Interviewer: The target is a Roadblock/LC7 domain-containing protein from Myxococcia: MQIADVSASDRRNRRSDDLATALRFLLAAQRDRAGLTHLILADSEGMLIAWDGDAAECEELAAYAPFIARGEGYVLDSRRLAGVSVHTFKVRNDEELLLLLRGPGEADSLASTLLSSIEGVARILAR

The starting antibody Fv, numbered sequentially along each chain, is: VH: QVQLLESGAELARPGASVKLSCKASGYTSTSKTMQWVRQRPGQGLEWIGAIYLFINITRYSQKFKGKATLTADTSSSTASMQLSSLASEDSAVYYCARFRPGRDYWGQGTSVTVSS VL: DIQMTQSPSSLSASLGGKVTITCKANQDISILLAWYQHKPGKGPRLLIYYAFNLGSGISSRFSGSGSGRDYSFSISNLEPEDAATYYCLQHSRSPRTFGGGTKLEIK

Predicted starting complex, target first:
């Protein structure tokens, strides 16, 4: 067994756990500060990466997110989309992610929280 | 054109481990999620879990926690699944997939046979 | 886990005919359901997504409908290439779960 190979694998696993924890922490703090019911990070295909809010509802919202981001959300139940906004943004190598938030609030306030959250996610994933 | 190429068939003894791989081509997949599905002989499809390839964030069906371990190597665009403590009920065809609204991509399947 | 009850488990139909397959979830899945075709030696092929929408490059002979817990999938003007096993998949909740499958034979 090569010690270097084991050490590299261990460092990658620990870094990934640290990043996942940082994402959860960021989303929880932003959801709390803004009074949101849901704050969700998903891949461009609607798979959950990290979230804060009711787990079942977060999975469902993430599954809808690609449609919402493309402006196709009109085919979905409008009650399930009340208070929802979705943003696409790019991270390393121009890969796209989706940030979805839901909650009561003015559009300007939600936009500020969304932009702050996107910045935080991008910073965490750049590490 | 995205393609998923899975590793070759595996024959194993009970109690052993195997590692299956799935290599994506056609463009980078570092921000994408790879999913794994199996089909036991004479049975339907079962979802095993998913991995966000960028930083190895994983999700598992409860049934497969402890059985399957998903990892990814972003530099080679390769996802891997290790199946541990193999038993006869683990004999199946294993697929990797990218689930997308409107268009999925699937590997050709890897046959795993566990002979007692 | 969300249980998907798919029926029938098998069926046989004539060229040019029409078949309908159903899936019932044990809880509301809110159109987060897909239909797949699976032939031996190949990976599954997406036919219908979000219960109603044709997948990319999929013939309009395939259609889907339903809401809540109850979903249907139909193939019209059956062709020999339609002989396959068909599955529904819910993606409302982890784990994603498939129906038990329907083997379609063309006689």
């Amino acid at each position: 067994m090569q010690i270097a190979d084991v050490s590299a694998s261990d460092r990658r696993n620990r870094r990934s756990d640290d990043l996942a924890t940082a994402l959860r922490f960021l989303l929880a703090a932003q959801r709390d500060r803004a009074g949101l019911t849901h704050l969700i990070l998903a891949d461009s295909e609607g798979m959950l990466i990290a979230w804060d809010g009711d787990a079942a509802e977060c999975e469902e919202l993430a599954a809808y997110a690609p449609f919402i981001a493309r402006g196709e959300g009109y085919v979905l139940d409008s009650r399930r989309l009340a208070g929802v906004s979705v943003h696409t943004f790019k991270v390393r190598n121009d890969e796209e992610l989706l940030l979805l938030l839901r909650g009561p609030g003015e559009a300007d306030s939600l936009a500020s929280t969304l932009l702050s959250s996107i910045e935080g996610v991008a910073r965490i994933l750049a590490r | 054109q995205v393609q998923l190429l899975e590793s070759g068939a595996e024959l194993a003894r009970p109690g052993a481990s195997v590692k299956l791989s799935c290599k994506a081509s056609g463009y980078t997949s570092t921000s994408k999620t790879m999913q794994w599905v199996r089909q036991r002989p004479g049975q339907g499809l079962e979802w095993i879990g998913a991995i966000y390839l960028f930083i190895n964030i994983t999700r598992y069906s409860q049934k497969f926690k402890g059985k399957a371990t998903l990892t990814a190597d972003t530099s080679s665009s390769t996802a891997s699944m290790q199946l541990s403590s193999l038993a006869s009920e683990d004999s199946a065809v294993y697929y990797c997939a990218r689930f997308r609204p409107g268009r999925d991509y699937w590997g050709q399947g890897t046959s795993v046979t566990v002979s007692s | 886990d969300i249980q998907m009850t798919q029926s029938p488990s098998s069926l046989s139909a004539s060229l040019g005919g029409k078949v309908t397959i159903t899936c019932k979830a044990n809880q509301d899945i809110s159109i987060l359901l897909a239909w797949y075709q699976h032939k031996p030696g190949k990976g599954p092929r997406l036919l219908i997504y979000y219960a109603f929408n044709l997948g990319s490059g999929i013939s309009s002979r395939f259609s889907g409908s339903g809401s809540g817990r109850d979903y249907s999938f139909s193939i019209s003007n059956l062709e020999p290439e339609d002989a396959a096993t068909y599955y529904c998949l819910q993606h409302s909740r982890s784990p994603r779960t498939f129906g038990g499958g329907t083997k379609l034979e063309i006689k």

Designer: Every structure and binding outcome here is computed, not measured.

Interviewer: What happens with heavy S31D and K32Q in CDR-H1, plus heavy N56D in CDR-H2?

Designer: They underperform badly in silico. The original residues only graze target D43, E95 and S16, and the variant has no reliable placement. Added negative charge near the target's acids may be responsible.

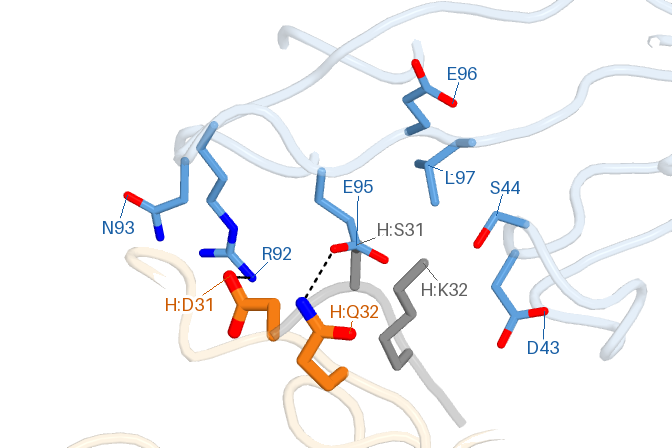
Heavy S31D and K32Q near target D43, E95 and E96, with old side chains gray, new ones orange and target residues blue. In every panel, a dashed line is a polar contact in that particular model; the description keeps to bonds found in a majority of the models.

Interviewer: How about heavy Q35D in CDR-H1, with light S30D and L32I in CDR-L1?

Designer: That comes out far behind in the prediction. Originally, heavy Q35 brushes target M47, light S30 hydrogen-bonds to target R80, and light L32 rests against target A63 and Y64. The variant finds no dependable pose, and no single swap can be blamed.

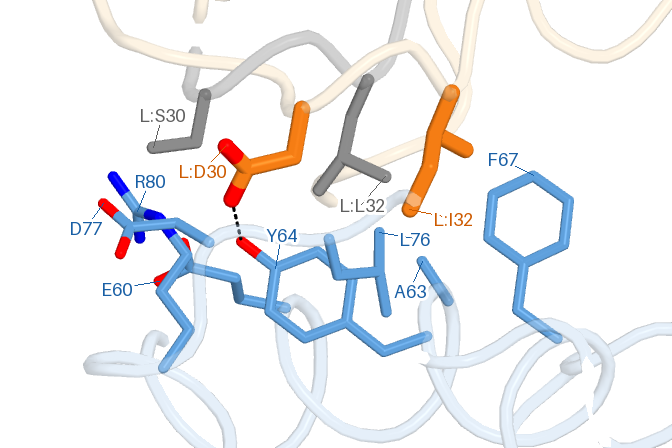
Light S30D and L32I with target A63, Y64 and R80.

Interviewer: And heavy S31H, K32Y and Y52D?

Designer: These are predicted to be very harmful, again leaving the placement uncertain. Heavy Y52, in CDR-H2, lies against target I49. Aspartate offers little to that hydrophobic side chain, though the larger residues in CDR-H1 may also matter.

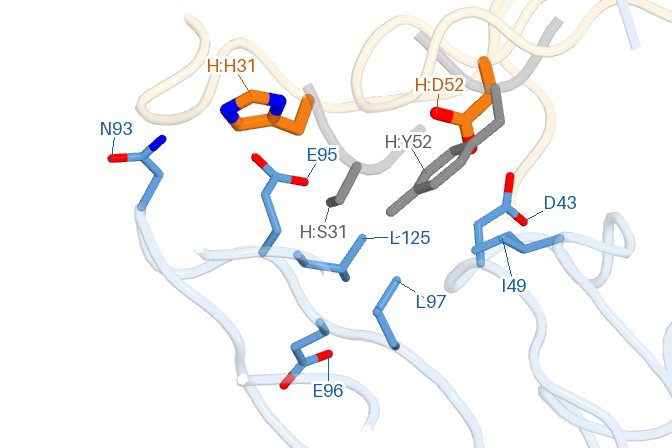
Heavy S31H and Y52D with target D43, I49 and E95.

Interviewer: What of heavy I55Y in CDR-H2, heavy R100L in CDR-H3 and light H91R in CDR-L3?

Designer: They underperform by a wide margin in silico. Heavy Y55 keeps isoleucine's contacts with target L19 and L125 and adds a backbone hydrogen bond to target S16. Heavy 100 still meets target E45, and light 91 still skims target A63. However, heavy F54 loses target L125 and heavy I57 loses target A20, so the ring may crowd its neighbours.

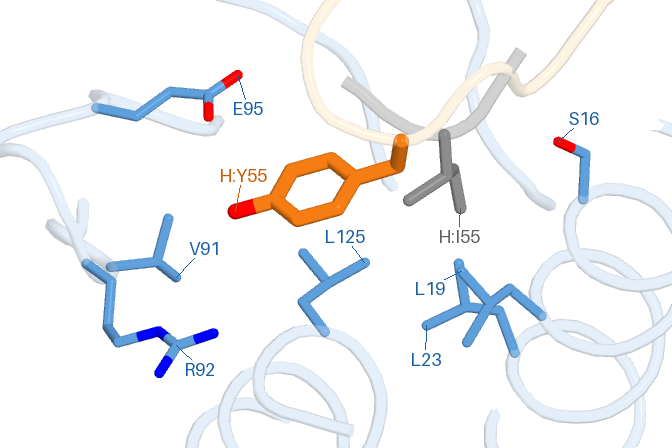
Heavy I55Y with target S16, L19 and L125.

Interviewer: Suppose heavy I55L is paired with light N53K in CDR-L2?

Designer: The pair is predicted to be harmless, but no better, so the starting sequence remains the working design. Leucine covers target L19 and L125 as isoleucine does. Light K53 turns a glancing contact with target F67 into packing and forms a salt bridge to target E72, with no net benefit.

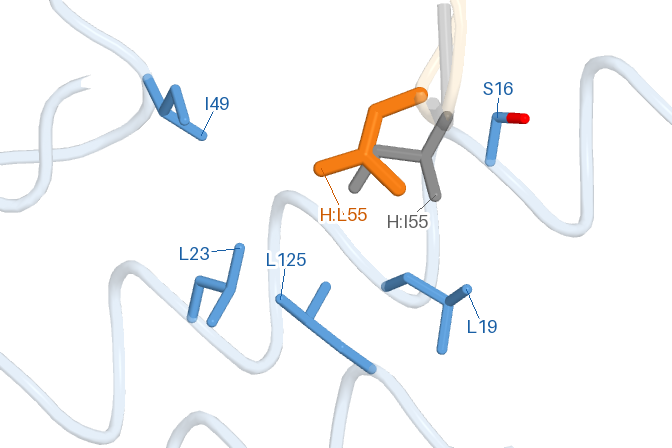
Heavy I55L with target L19, L23 and L125.

Interviewer: What about heavy I55L with heavy R100P and, in CDR-L3, light R93K?

Designer: This comes out ahead in the prediction and becomes the working design. The swapped residues actually touch less: heavy L55 keeps target L19 but loses L125, while heavy P100 and light K93 loosen from target E45 and A56, respectively. Elsewhere, heavy T30 gains target E96, heavy S31 hydrogen-bonds to target E45, and heavy Y52 reaches target M47. Proline may shape CDR-H3 favorably, but its effect is not isolated.

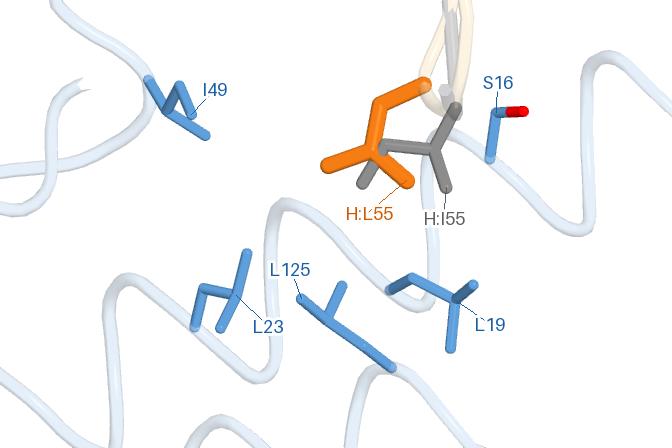
Heavy I55L beside target L19, I49 and L125.

Interviewer: How do heavy F54Y and L55F fare together in CDR-H2?

Designer: They underperform in silico. Heavy 54 largely gives up target R92 and L125, which heavy F55 takes over in place of target L19. Despite new backbone hydrogen bonds to target S16, heavy Y52 loses target M47 and heavy I57 loses target I49. A ring at heavy 55 again seems to disturb the loop.

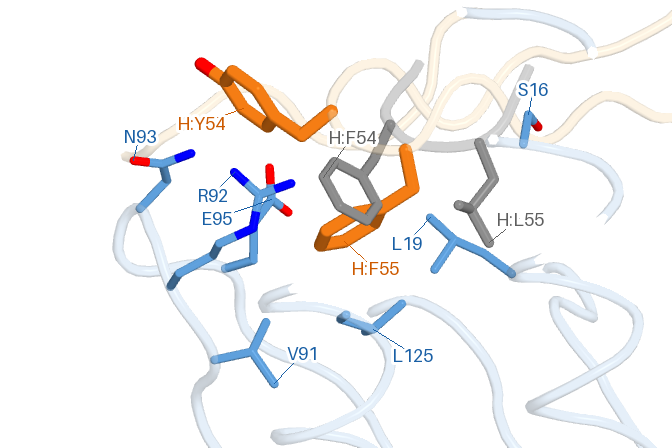
Heavy L55F and F54Y with target L19, R92 and L125.

Interviewer: And heavy G102D in CDR-H3 with light S94F in CDR-L3?

Designer: They outperform the working design in silico, and both are kept. Glycine has no stable contact, whereas heavy D102 forms a salt bridge with target R70. Light 94 trades a backbone hydrogen bond to target E59 for packing against target M47, a good hydrophobic partner for phenylalanine. Either swap could supply the gain, which comes despite heavy P101 leaving target P66.

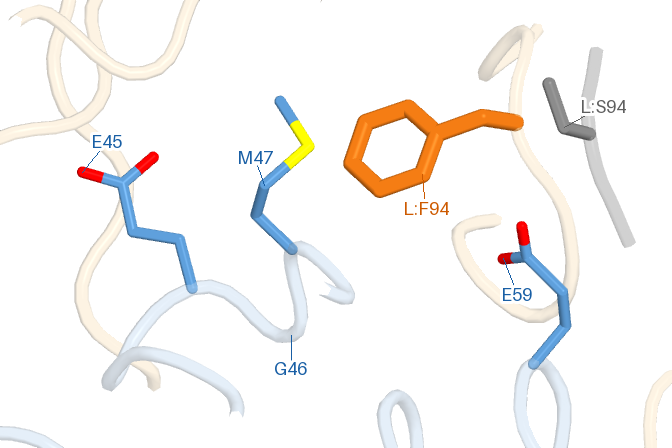
Light S94F with target G46, M47 and E59.

Interviewer: What do heavy Y52V, N56Y and, in CDR-H3, F99Y do?

Designer: They are predicted to be strongly harmful. Heavy Y52 lies against target I49 and hydrogen-bonds to target E95, while valine only packs against target M47. Heavy 56 exchanges hydrogen bonds to target N13 and S16 for contact with R12. Heavy 99 exchanges its backbone bond to target E45 for contact with M47. The new packing apparently cannot replace those polar links.

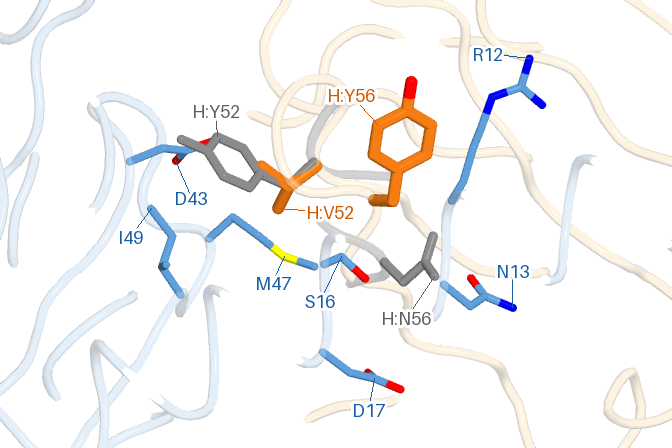
Heavy Y52V and N56Y with target R12, N13, S16, M47 and I49.

Interviewer: How about heavy F54W and N56T, with light Y49E in the framework?

Designer: The set comes out behind in the prediction. Heavy W54 keeps target R92 and adds a hydrogen bond to target E95, and light 49 turns its hydrogen bond with target R70 into a salt bridge. But heavy T56 lacks asparagine's bonds to target N13 and S16, and heavy R59 loses its salt bridge to target E59. Those losses may outweigh the gains.

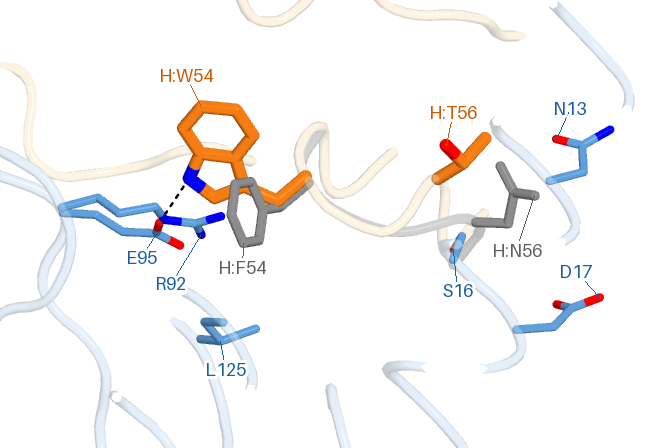
Heavy F54W and N56T with target N13, S16, R92 and E95.

Interviewer: What about heavy L55V with light L32D and N53G?

Designer: They underperform severely in silico. The pose shifts, although heavy V55 still touches target L19. Light 32, previously against target A63 and Y64, now puts a negative charge beside target E60, and repulsion is a likely contributor. Light G53 loses asparagine's faint contacts with target F67 and E72.

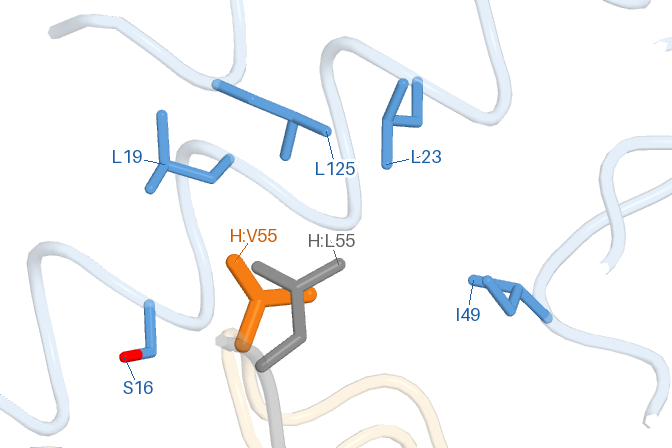
Heavy L55V with target L19, L23 and L125.

Interviewer: And heavy A50M and Y52K in CDR-H2, with heavy P101F in CDR-H3?

Designer: They are predicted to be harmful. The new contacts look attractive: heavy M50 sits more firmly on target M47, heavy K52 keeps target I49 and forms salt bridges with D43 and E95, and heavy F101 extends from target R70 to P66 and F67. Heavy L55 loses target L19 and heavy T33 loses target E45, but the contacts do not clearly explain the result.

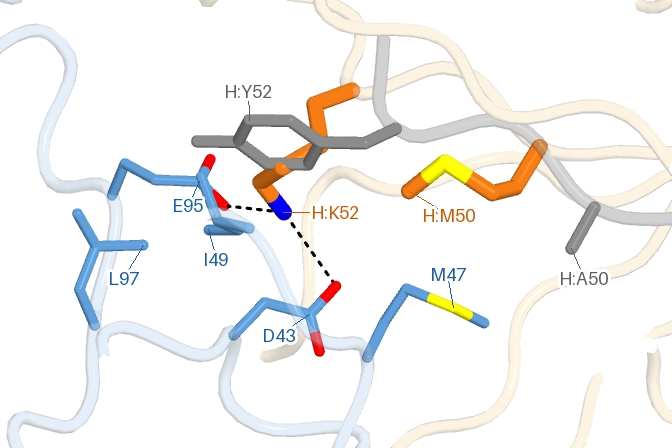
Heavy Y52K and A50M with target D43, M47, I49 and E95.

Interviewer: What happens with heavy L55F and N56T, plus light S30L?

Designer: They come out far behind in the prediction, without a trustworthy pose. Leucine cannot make the side-chain hydrogen bonds that light S30 offers target Y64 and R80. The heavy swaps, each seen in an earlier setback, also alter the residues facing target L19, N13 and S16.

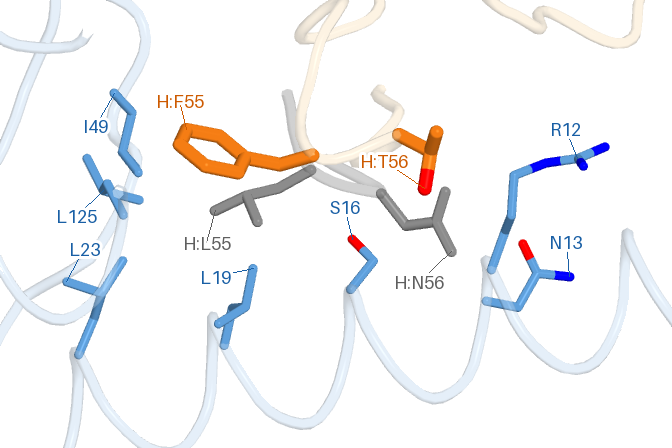
Heavy L55F and N56T, overlaid on the working design's pose, with target N13, S16 and L19.

Interviewer: How does heavy T30Y in CDR-H1 do with heavy Y52I?

Designer: The pair underperforms heavily in silico. Heavy 30 loses its packing and backbone-to-backbone hydrogen bond with target E96. Heavy I52 keeps target I49 but loses E95, suggesting that hydrophobic contact alone may be insufficient there.

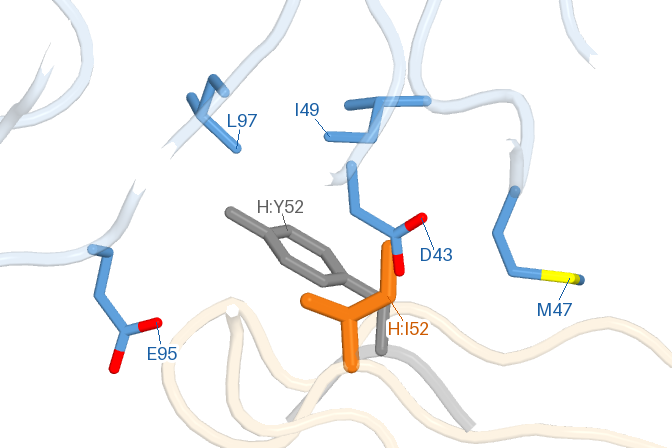
Heavy Y52I with target D43, I49 and E95.

Interviewer: And heavy F54Y with light Y49F?

Designer: They come out level in the prediction and are not kept. Heavy Y54 retains target R92 and adds E95. Light F49 packs against target R70 instead of hydrogen-bonding to it, so that hydroxyl looks dispensable. Tolerance of heavy F54Y here casts suspicion on L55F in their earlier pairing.

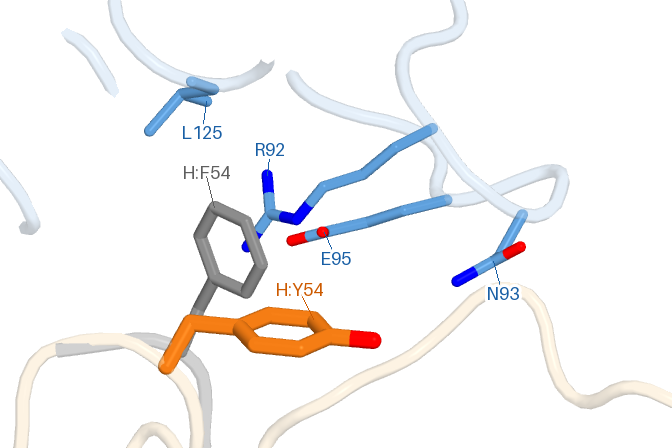
Heavy F54Y with target R92, E95 and L125.

Interviewer: What about heavy M34R in CDR-H1, heavy F54L and light S30D?

Designer: This step is predicted to be helpful, and all its swaps are kept. Light D30 still hydrogen-bonds to target Y64 and forms a salt bridge with target R80, while light D28 loses its own. Heavy 34 has no lasting target contact before or after, and heavy L54 only grazes target R92, where phenylalanine packs. Light S30D is the most visible contributor, but it also appears in an earlier large setback, so its value may depend on the accompanying swaps.

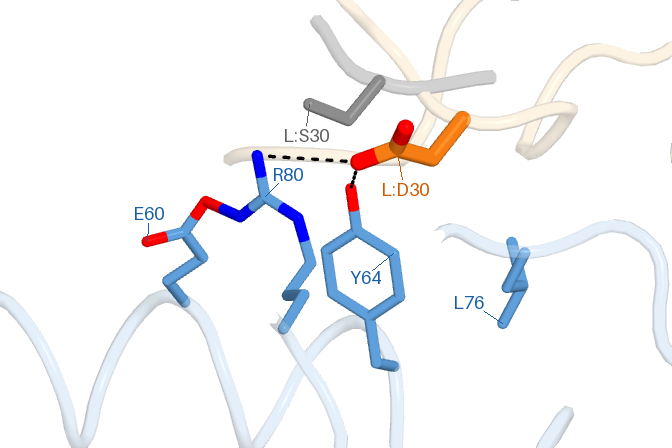
Light S30D with target Y64, L76 and R80.

Interviewer: Which design is best overall?

Designer: That one, which far outperforms the start in silico, with a confidently predicted interface. It carries heavy M34R, F54L, I55L, R100P and G102D, and light S30D, R93K and S94F.

Its sequence is: VH: QVQLLESGAELARPGASVKLSCKASGYTSTSKTRQWVRQRPGQGLEWIGAIYLLLNITRYSQKFKGKATLTADTSSSTASMQLSSLASEDSAVYYCARFPPDRDYWGQGTSVTVSS VL: DIQMTQSPSSLSASLGGKVTITCKANQDIDILLAWYQHKPGKGPRLLIYYAFNLGSGISSRFSGSGSGRDYSFSISNLEPEDAATYYCLQHSKFPRTFGGGTKLEIK

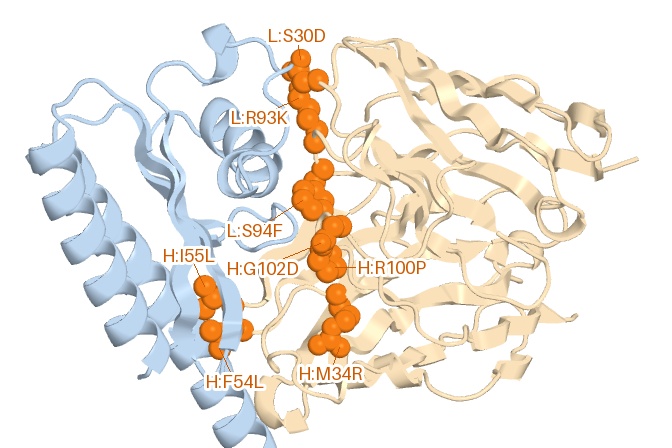
The final complex, with the target pale blue, the binder pale orange and side chains that differ from the start as orange spheres.

Interviewer: What does this target want from a binder?

Designer: The predictions favor polar partners for its acidic residues: heavy T33 for target D43, heavy Q35 and R98 for target E45, and heavy R59 for target E59. They favor aspartates at heavy 102 and light 30, facing target R70 and R80. Hydrophobic packing comes from light F94 on target M47, heavy L55 on target L19, heavy I57 on target I49, and light I31, L32 and Y50 around target Y64 and F67. Tyrosine suits heavy 52, combining packing on target I49 with a hydrogen bond to E95.

The predictions disfavor sets that replace heavy Y52 or N56, put a ring or valine at heavy 55, or add acid at heavy 31 or light 32. Since the swaps come in groups, these preferences remain inferences.